Client: The target is the thiamine biosynthesis protein ThiS from Desulfosarcina alkanivorans.

Target sequence: MPGGVRGGGREAPLYSIGQLPLGAKIQGNGSVEETMDIQLNGRRTSVATGTTIGDLIRAKDLDPTTVVVERNLAIVASADWDRITLQGNDTLEILRFVGGG

Starting minibinder sequence: DDFEEFKRLAREVVRSADIRKLRRLLKMFFRLMREAKNDKEMRRKLTDVMKNALKRLRKKVKSKSDKNAVSQVLQLVEKNPNFIPDYYDLMQ

Consultant: All the structures and outcomes here come from computation, and none is an experimental measurement.

Client: The first variant is F30W+A69V. What do those binder positions touch, and what happens?

Consultant: Phe30, in helix 2, rests against target Leu95 and Phe97, while Ala69, in helix 4, meets target Ile75. The pair is expected to enhance affinity and becomes the incumbent, the design on which further substitutions are made. Trp30 keeps the same partners, Val69 adds target Ala77, and binder Phe29 reaches target Phe97, although helix 4 loses contact with target Thr65 and Val68. Larger nonpolar side chains may fill this surface better, but neither substitution can be credited alone.

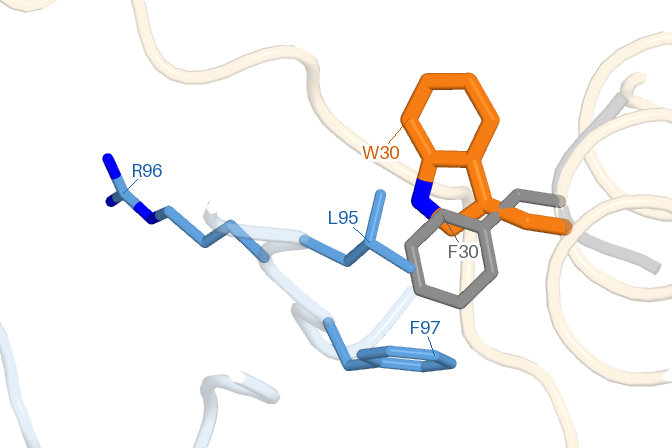
F30W beside target Leu95, Arg96 and Phe97, with the old side chain gray, the new one orange and target residues blue. Here and below, any dashes link polar atoms that lie close in one sampled model; the discussion ignores those that don't recur across predictions.

Client: What about K79R, in helix 4?

Consultant: Binder Lys79 only grazes target Thr65. The substitution is predicted to be neutral, so the incumbent stays. Arginine lies more fully against Thr65, but exchanging one long, positive side chain for another apparently adds little.

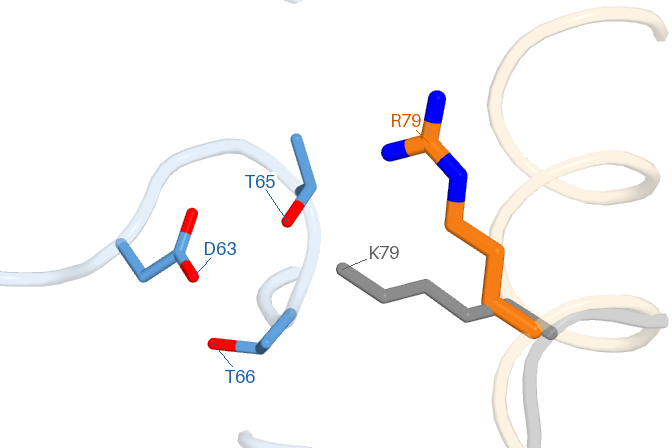
K79R near target Asp63, Thr65 and Thr66.

Client: How does N80S+I84V fare, in the binder's C-terminal loop?

Consultant: Asn80 brushes target Phe97, while Ile84 touches target Gly100 and makes a backbone-to-backbone hydrogen bond with target Val98. Predicted affinity is about unchanged, and the pair is dropped. Ser80 sits against Phe97, and Val84 loses Gly100 but keeps the hydrogen bond, which plausibly depends little on the side chain.

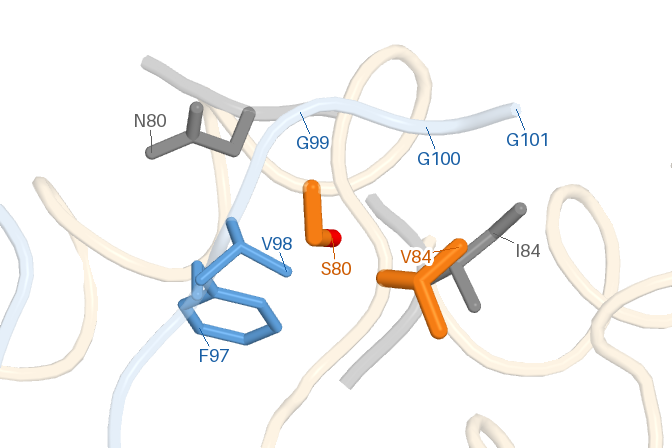
N80S+I84V along the target stretch from Phe97 to Gly101.

Client: And Q72R, in helix 4?

Consultant: Binder Gln72 lies against target Ala77 and Ser78 and hydrogen-bonds to the Ser78 backbone. Arginine is predicted to weaken binding sharply and is rejected. The variant cannot be placed reliably on the target, so its contacts are unknown. A longer, charged side chain may simply not fit so near the target's backbone.

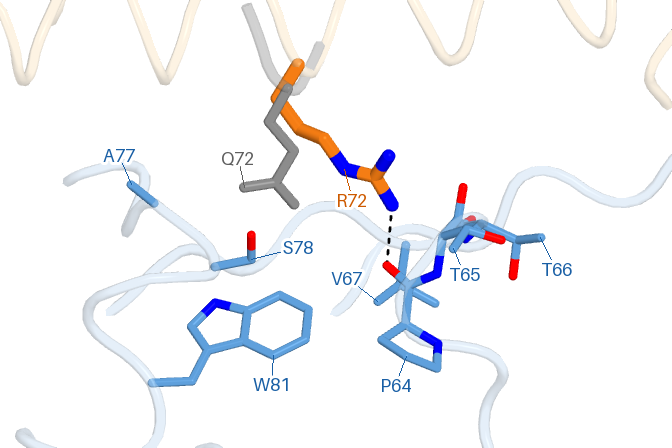
Q72R among target residues including Val67, Ala77, Ser78 and Trp81.

Client: What does D89S do in the loop?

Consultant: Binder Asp89 has no consistent partner in the incumbent. Serine is predicted to be neutral and is not kept. It hydrogen-bonds to target Arg96, and binder Trp30 and Leu76 gain contacts too. Why these additions bring no benefit is unclear.

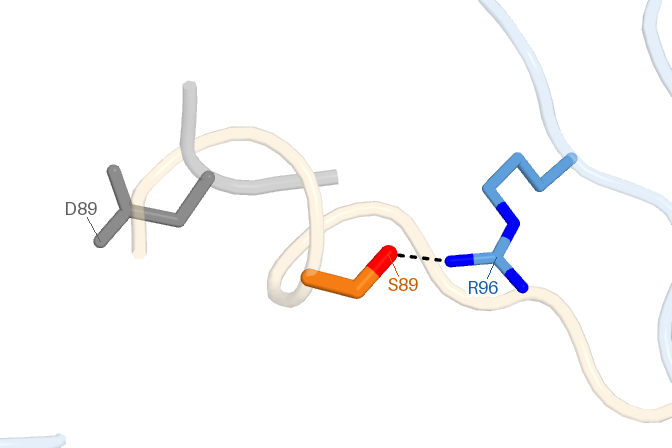
D89S beside target Arg96, with the old binder superimposed on the new pose.

Client: What happens with L26E, in helix 2?

Consultant: Binder Leu26 nestles against Val68 and Leu95 on the target's strands. Predicted affinity falls steeply, so leucine stays. No trustworthy bound arrangement emerges for this variant. The likely cause is the cost of stripping water from a carboxylate and pressing it against nonpolar side chains, perhaps made worse by nearby target Glu70.

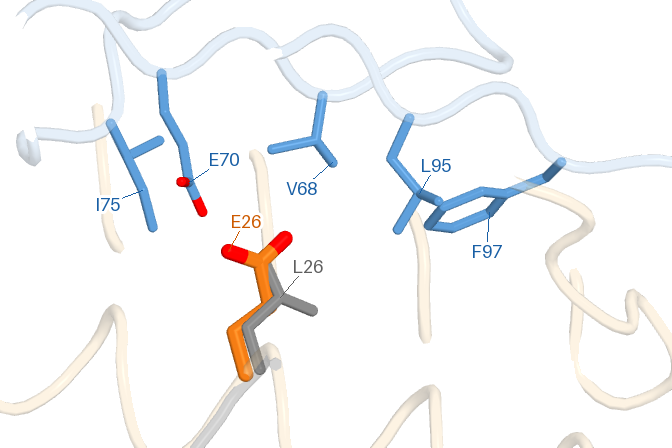
L26E with target Val68, Glu70, Ile75, Leu95 and Phe97.

Client: How about D2L+Y87E?

Consultant: Binder Asp2, in helix 1, makes no lasting contact, and Tyr87, in the loop, leans on target Asn41. The pair is expected to leave affinity much the same and is set aside. Neither Leu2 nor Glu87 engages the target, suggesting that the tyrosine's contact is dispensable.

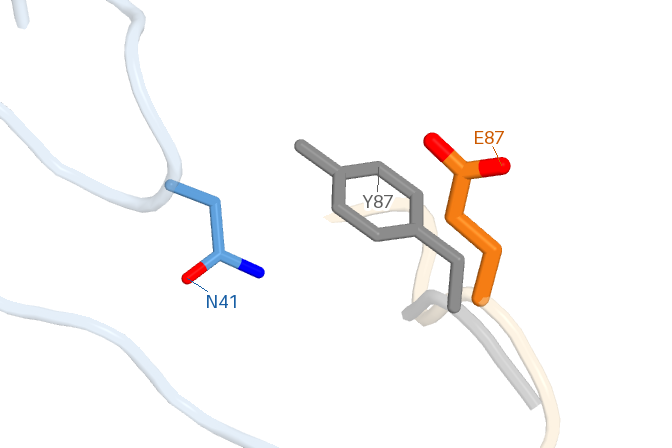
Y87E near target Asn41.

Client: And the neighbouring substitution, Y88V?

Consultant: Binder Tyr88 has no settled partner in this incumbent. Predicted affinity holds level, and tyrosine remains. Val88 touches target Leu62 and Arg96, and its backbone hydrogen-bonds to target Asn41. The loop may be able to adopt several arrangements of similar worth.

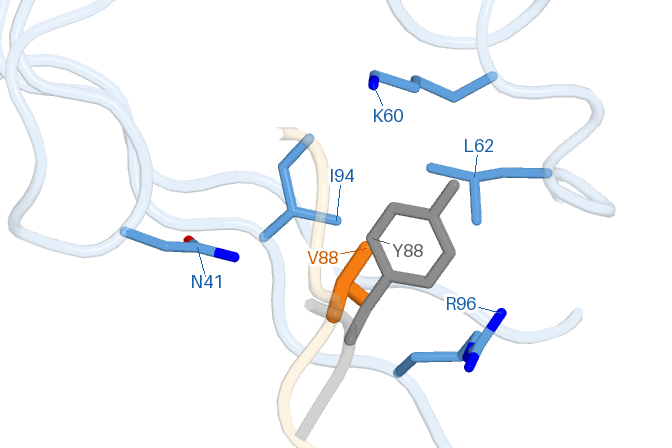
Y88V with target residues including Asn41, Leu62 and Arg96.

Client: What does K27H do in helix 2?

Consultant: Binder Lys27 forms a salt bridge with target Glu70 and lies along target Leu95. Histidine is predicted to stabilize the complex and joins the incumbent. His27 rests against Glu70 and hydrogen-bonds to it, while binder Lys79 gains a salt bridge to target Asp63. A compact ring may satisfy the glutamate while giving up less flexibility than lysine does, so a salt bridge need not be the best option.

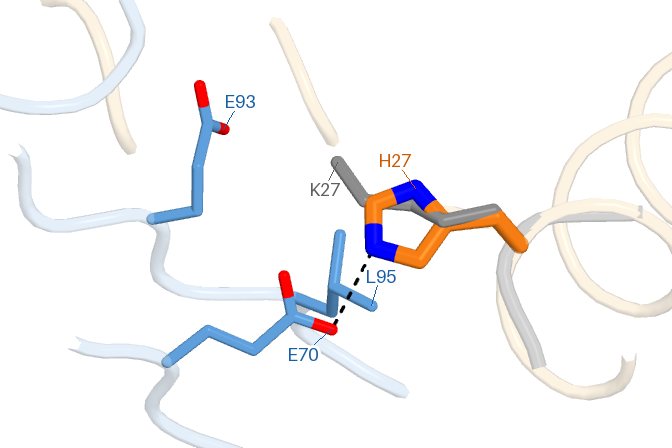
K27H beside target Glu70, Glu93 and Leu95.

Client: With His27 in place, what about D89L?

Consultant: Binder Asp89 now just skims target Arg96. Leucine is predicted to be neutral and is not adopted. It lies against Arg96, but this position probably contributes little, since serine makes no difference either.

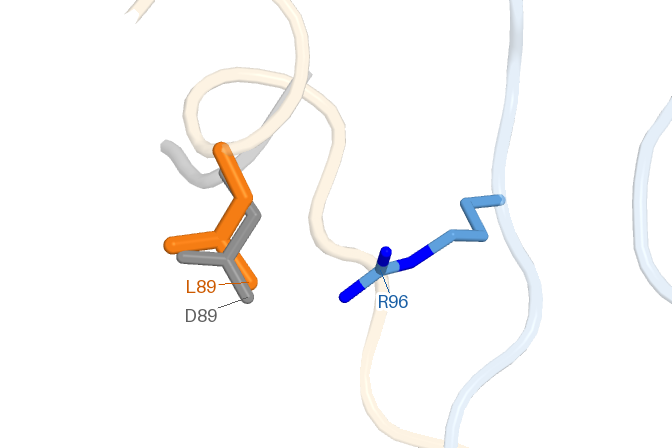
D89L next to target Arg96.

Client: How does L76H fare, in helix 4?

Consultant: Binder Leu76 contacts target Thr66, Val67 and Phe97. The substitution is expected to reduce affinity, so the incumbent stands. His76 keeps those partners, adds target Thr65 and hydrogen-bonds to the backbones of Thr65 and Val67, while binder Asn82 loses its backbone bond to target Gly100. The new bonds may not repay the cost of burying a polar ring in a partly nonpolar site.

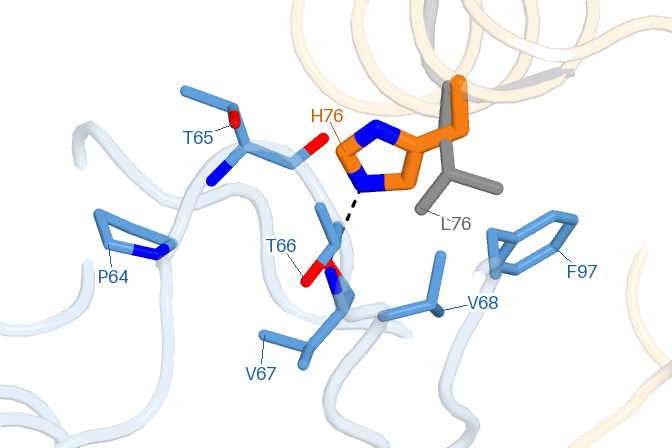
L76H with target Pro64 through Val68 and Phe97.

Client: What about L26N+I84K?

Consultant: Binder Leu26 sits against target Val68 and Leu95, and binder Ile84 touches target Gly100 while pairing with the Val98 backbone. This variant is predicted to be strongly deleterious and is discarded. Asn26 loses both partners and only grazes target Phe97, whereas Lys84 keeps the backbone bond but loses Gly100. Other contacts shift, with binder Trp30 leaving Leu95. Given L26E, I suspect polarity at position 26, though Lys84 may contribute.

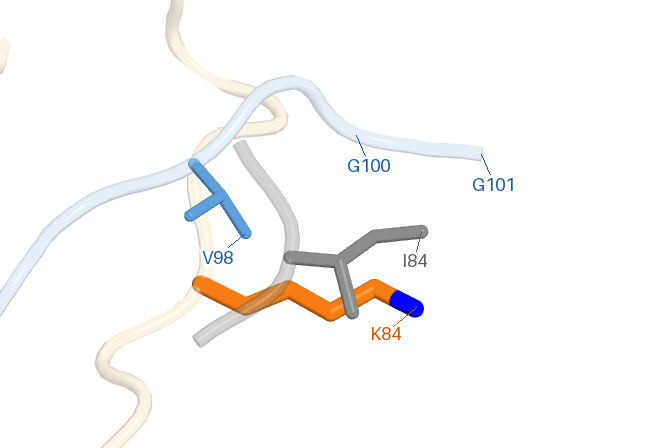
I84K near target Val98, Gly100 and Gly101.

Client: And N80F, in the loop?

Consultant: Binder Asn80 rests on target Phe97. Predicted affinity hardly moves, so asparagine stays. Phe80 keeps that contact and adds target Thr66, but losses elsewhere include the salt bridge from binder Lys79 and the backbone bond from binder Asn82. The gains and losses may cancel.

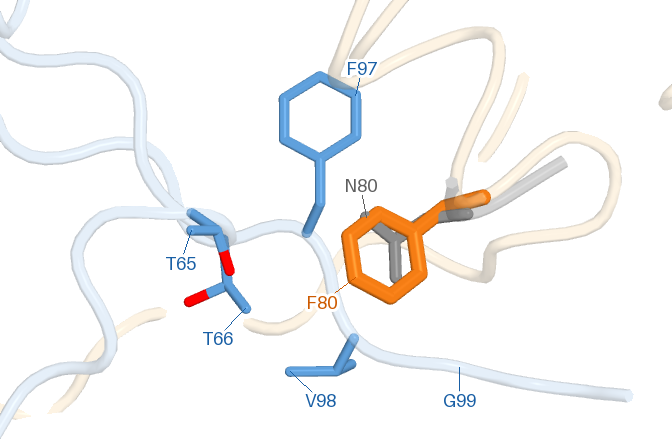
N80F with target residues including Thr65, Thr66 and Phe97.

Client: What happens with P85E+L90M, further along the loop?

Consultant: Binder Pro85 lightly touches target Arg96, and binder Leu90 sits among target Leu62, Ile94 and Arg96. The pair is predicted to destabilize the complex and is rejected. Glu85 finds no regular partner, Met90 moves to target Leu40 and Lys60, and binder Lys79 loses its bonds to target Asp63 and Thr65. Removing proline may loosen the loop, or methionine may fit less well; the two cannot be separated here.

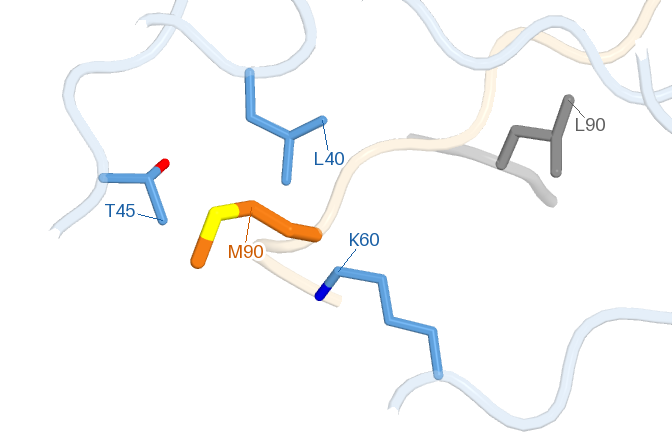
L90M near target Leu40, Thr45 and Lys60, with the old binder overlaid on the new pose.

Client: How about M91L?

Consultant: The backbone of binder Met91 hydrogen-bonds to target Arg43. Leucine is predicted to be neutral and is not carried forward. Leu91 touches target Asn41 instead, and the salt bridge from binder Lys79 disappears. A position so near the chain's end is probably fairly tolerant.

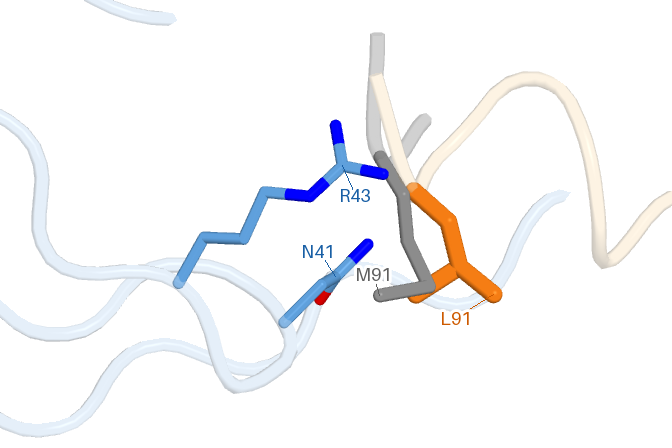
M91L beside target Asn41 and Arg43.

Client: What does Q72T do?

Consultant: In this incumbent, binder Gln72 contacts target Ala77 and Ser78 and hydrogen-bonds to the backbones of target Val67 and Ser78. Predicted affinity rises, making this variant the new incumbent. Thr72 keeps the Ala77 contact and the Ser78 bond, and binder Val73 now reaches target Ile75, although binder Val69 and Lys79 lose interactions. A short side chain may let helix 4 settle more comfortably, which would also fit the result with arginine.

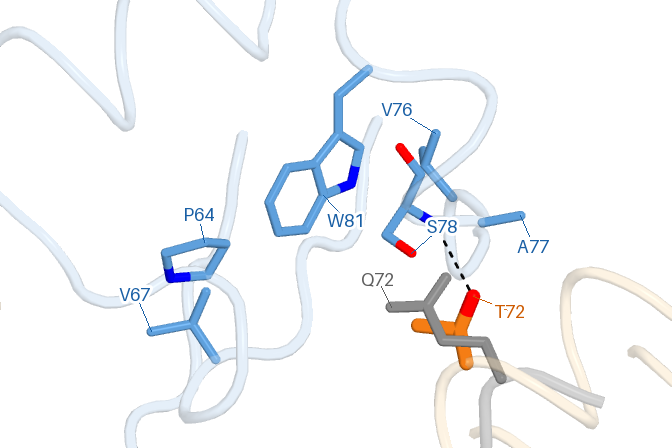
Q72T among target residues including Val67, Ala77 and Ser78.

Client: What does D89S do on this new background?

Consultant: Binder Asp89 lacks a regular partner here. The substitution is again predicted to be neutral, and aspartate stays. Ser89 hydrogen-bonds to target Arg96 as before, binder Lys79 regains its bond to target Thr65, and binder Leu90 loses one to target Lys60. The serine's bond may merely replace one made with water.

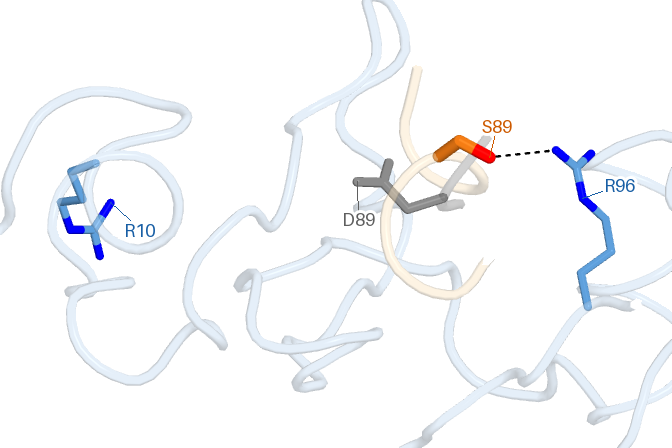
D89S with target Arg10 and Arg96.

Client: And L76V+F83N?

Consultant: Binder Leu76 now touches target Thr66, Val67, Val68 and Phe97, and Phe83, in the binder's loop, also meets Phe97. The pair is predicted to strengthen binding and becomes the incumbent. Val76 keeps all those partners except Val67, while Asn83 retains Phe97 and adds target Val98. Smaller side chains may ease crowding around Phe97 while keeping position 76 nonpolar, but each substitution's share is unknown.

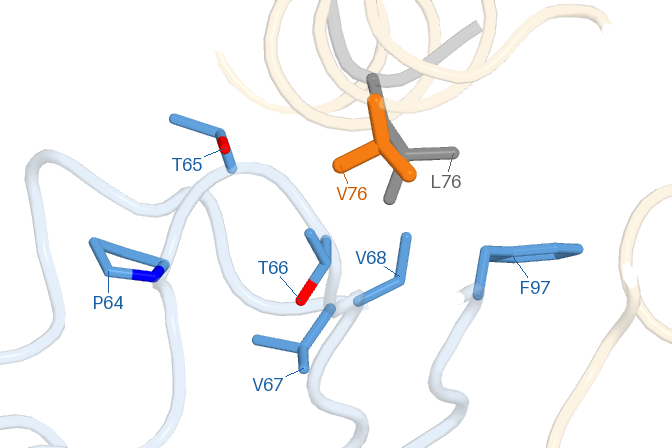
L76V with target Pro64 through Val68 and Phe97.

Client: What about K45E, in helix 3?

Consultant: Binder Lys45 does not engage the target. Reversing its charge is predicted to be neutral, so the incumbent is unchanged. Glu45 makes no contact either, presumably being too distant to matter, though binder Asn83 picks up target Gly99.

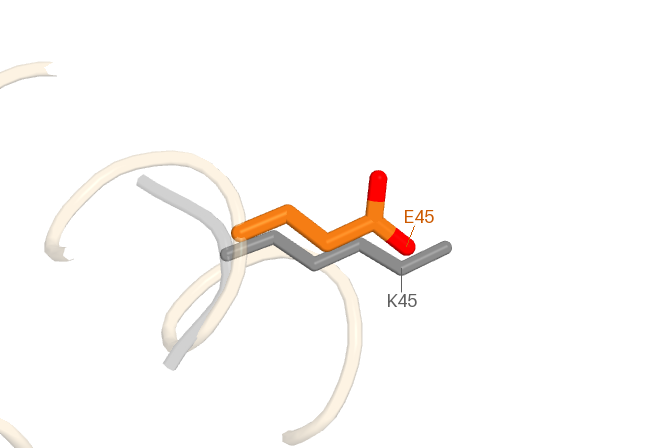
K45E, with no target residue near enough to be drawn.

Client: Which design comes out best overall?

Consultant: The one carrying K27H+F30W+A69V+Q72T+L76V+F83N, a combination expected to enhance affinity greatly over the start, with a confidently predicted interface.

Its sequence is: DDFEEFKRLAREVVRSADIRKLRRLLHMFWRLMREAKNDKEMRRKLTDVMKNALKRLRKKVKSKSDKNVVSTVLQVVEKNPNNIPDYYDLMQ

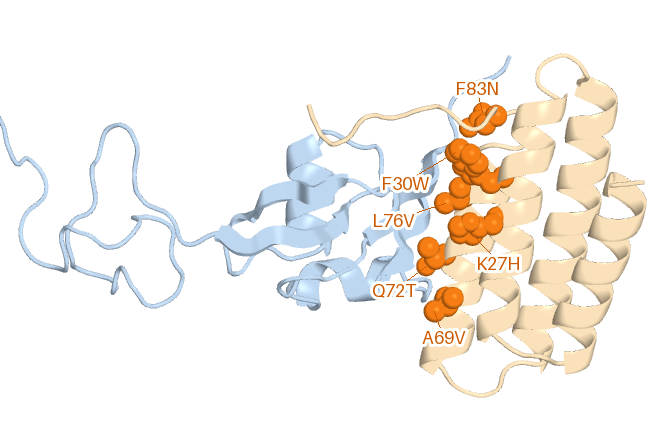
The whole final complex, with the target pale blue, the binder pale orange and side chains that differ from the start as orange spheres.

Client: So what does this target want from a binder?

Consultant: The predictions favor nonpolar cover for target Val68, Ile75, Leu95 and Phe97. Binder Leu26 appears central, supported by Leu22, Phe29 and Trp30 in helix 2 and by valines at 69, 73 and 76 in helix 4. Beside that patch, they favor compact polar residues: binder His27 bonding to target Glu70, and binder Thr72 to the backbone of target Ser78. The evidence for Trp30, Val69, Val76 and Asn83 in the binder comes only from paired substitutions.

In the modelled loop, binder Ile84 and Asp86 pair with the backbone of target Val98 and Arg96, while binder Leu90 covers target Leu40 and Ile94. The predictions argue against charge or polarity at binder position 26, arginine at 72, histidine at 76, and the combination P85E+L90M. Extra contacts at 79, 80, 88 and 89 bring no predicted gain, so fit over the nonpolar patch and its rim seems to matter more than adding interactions.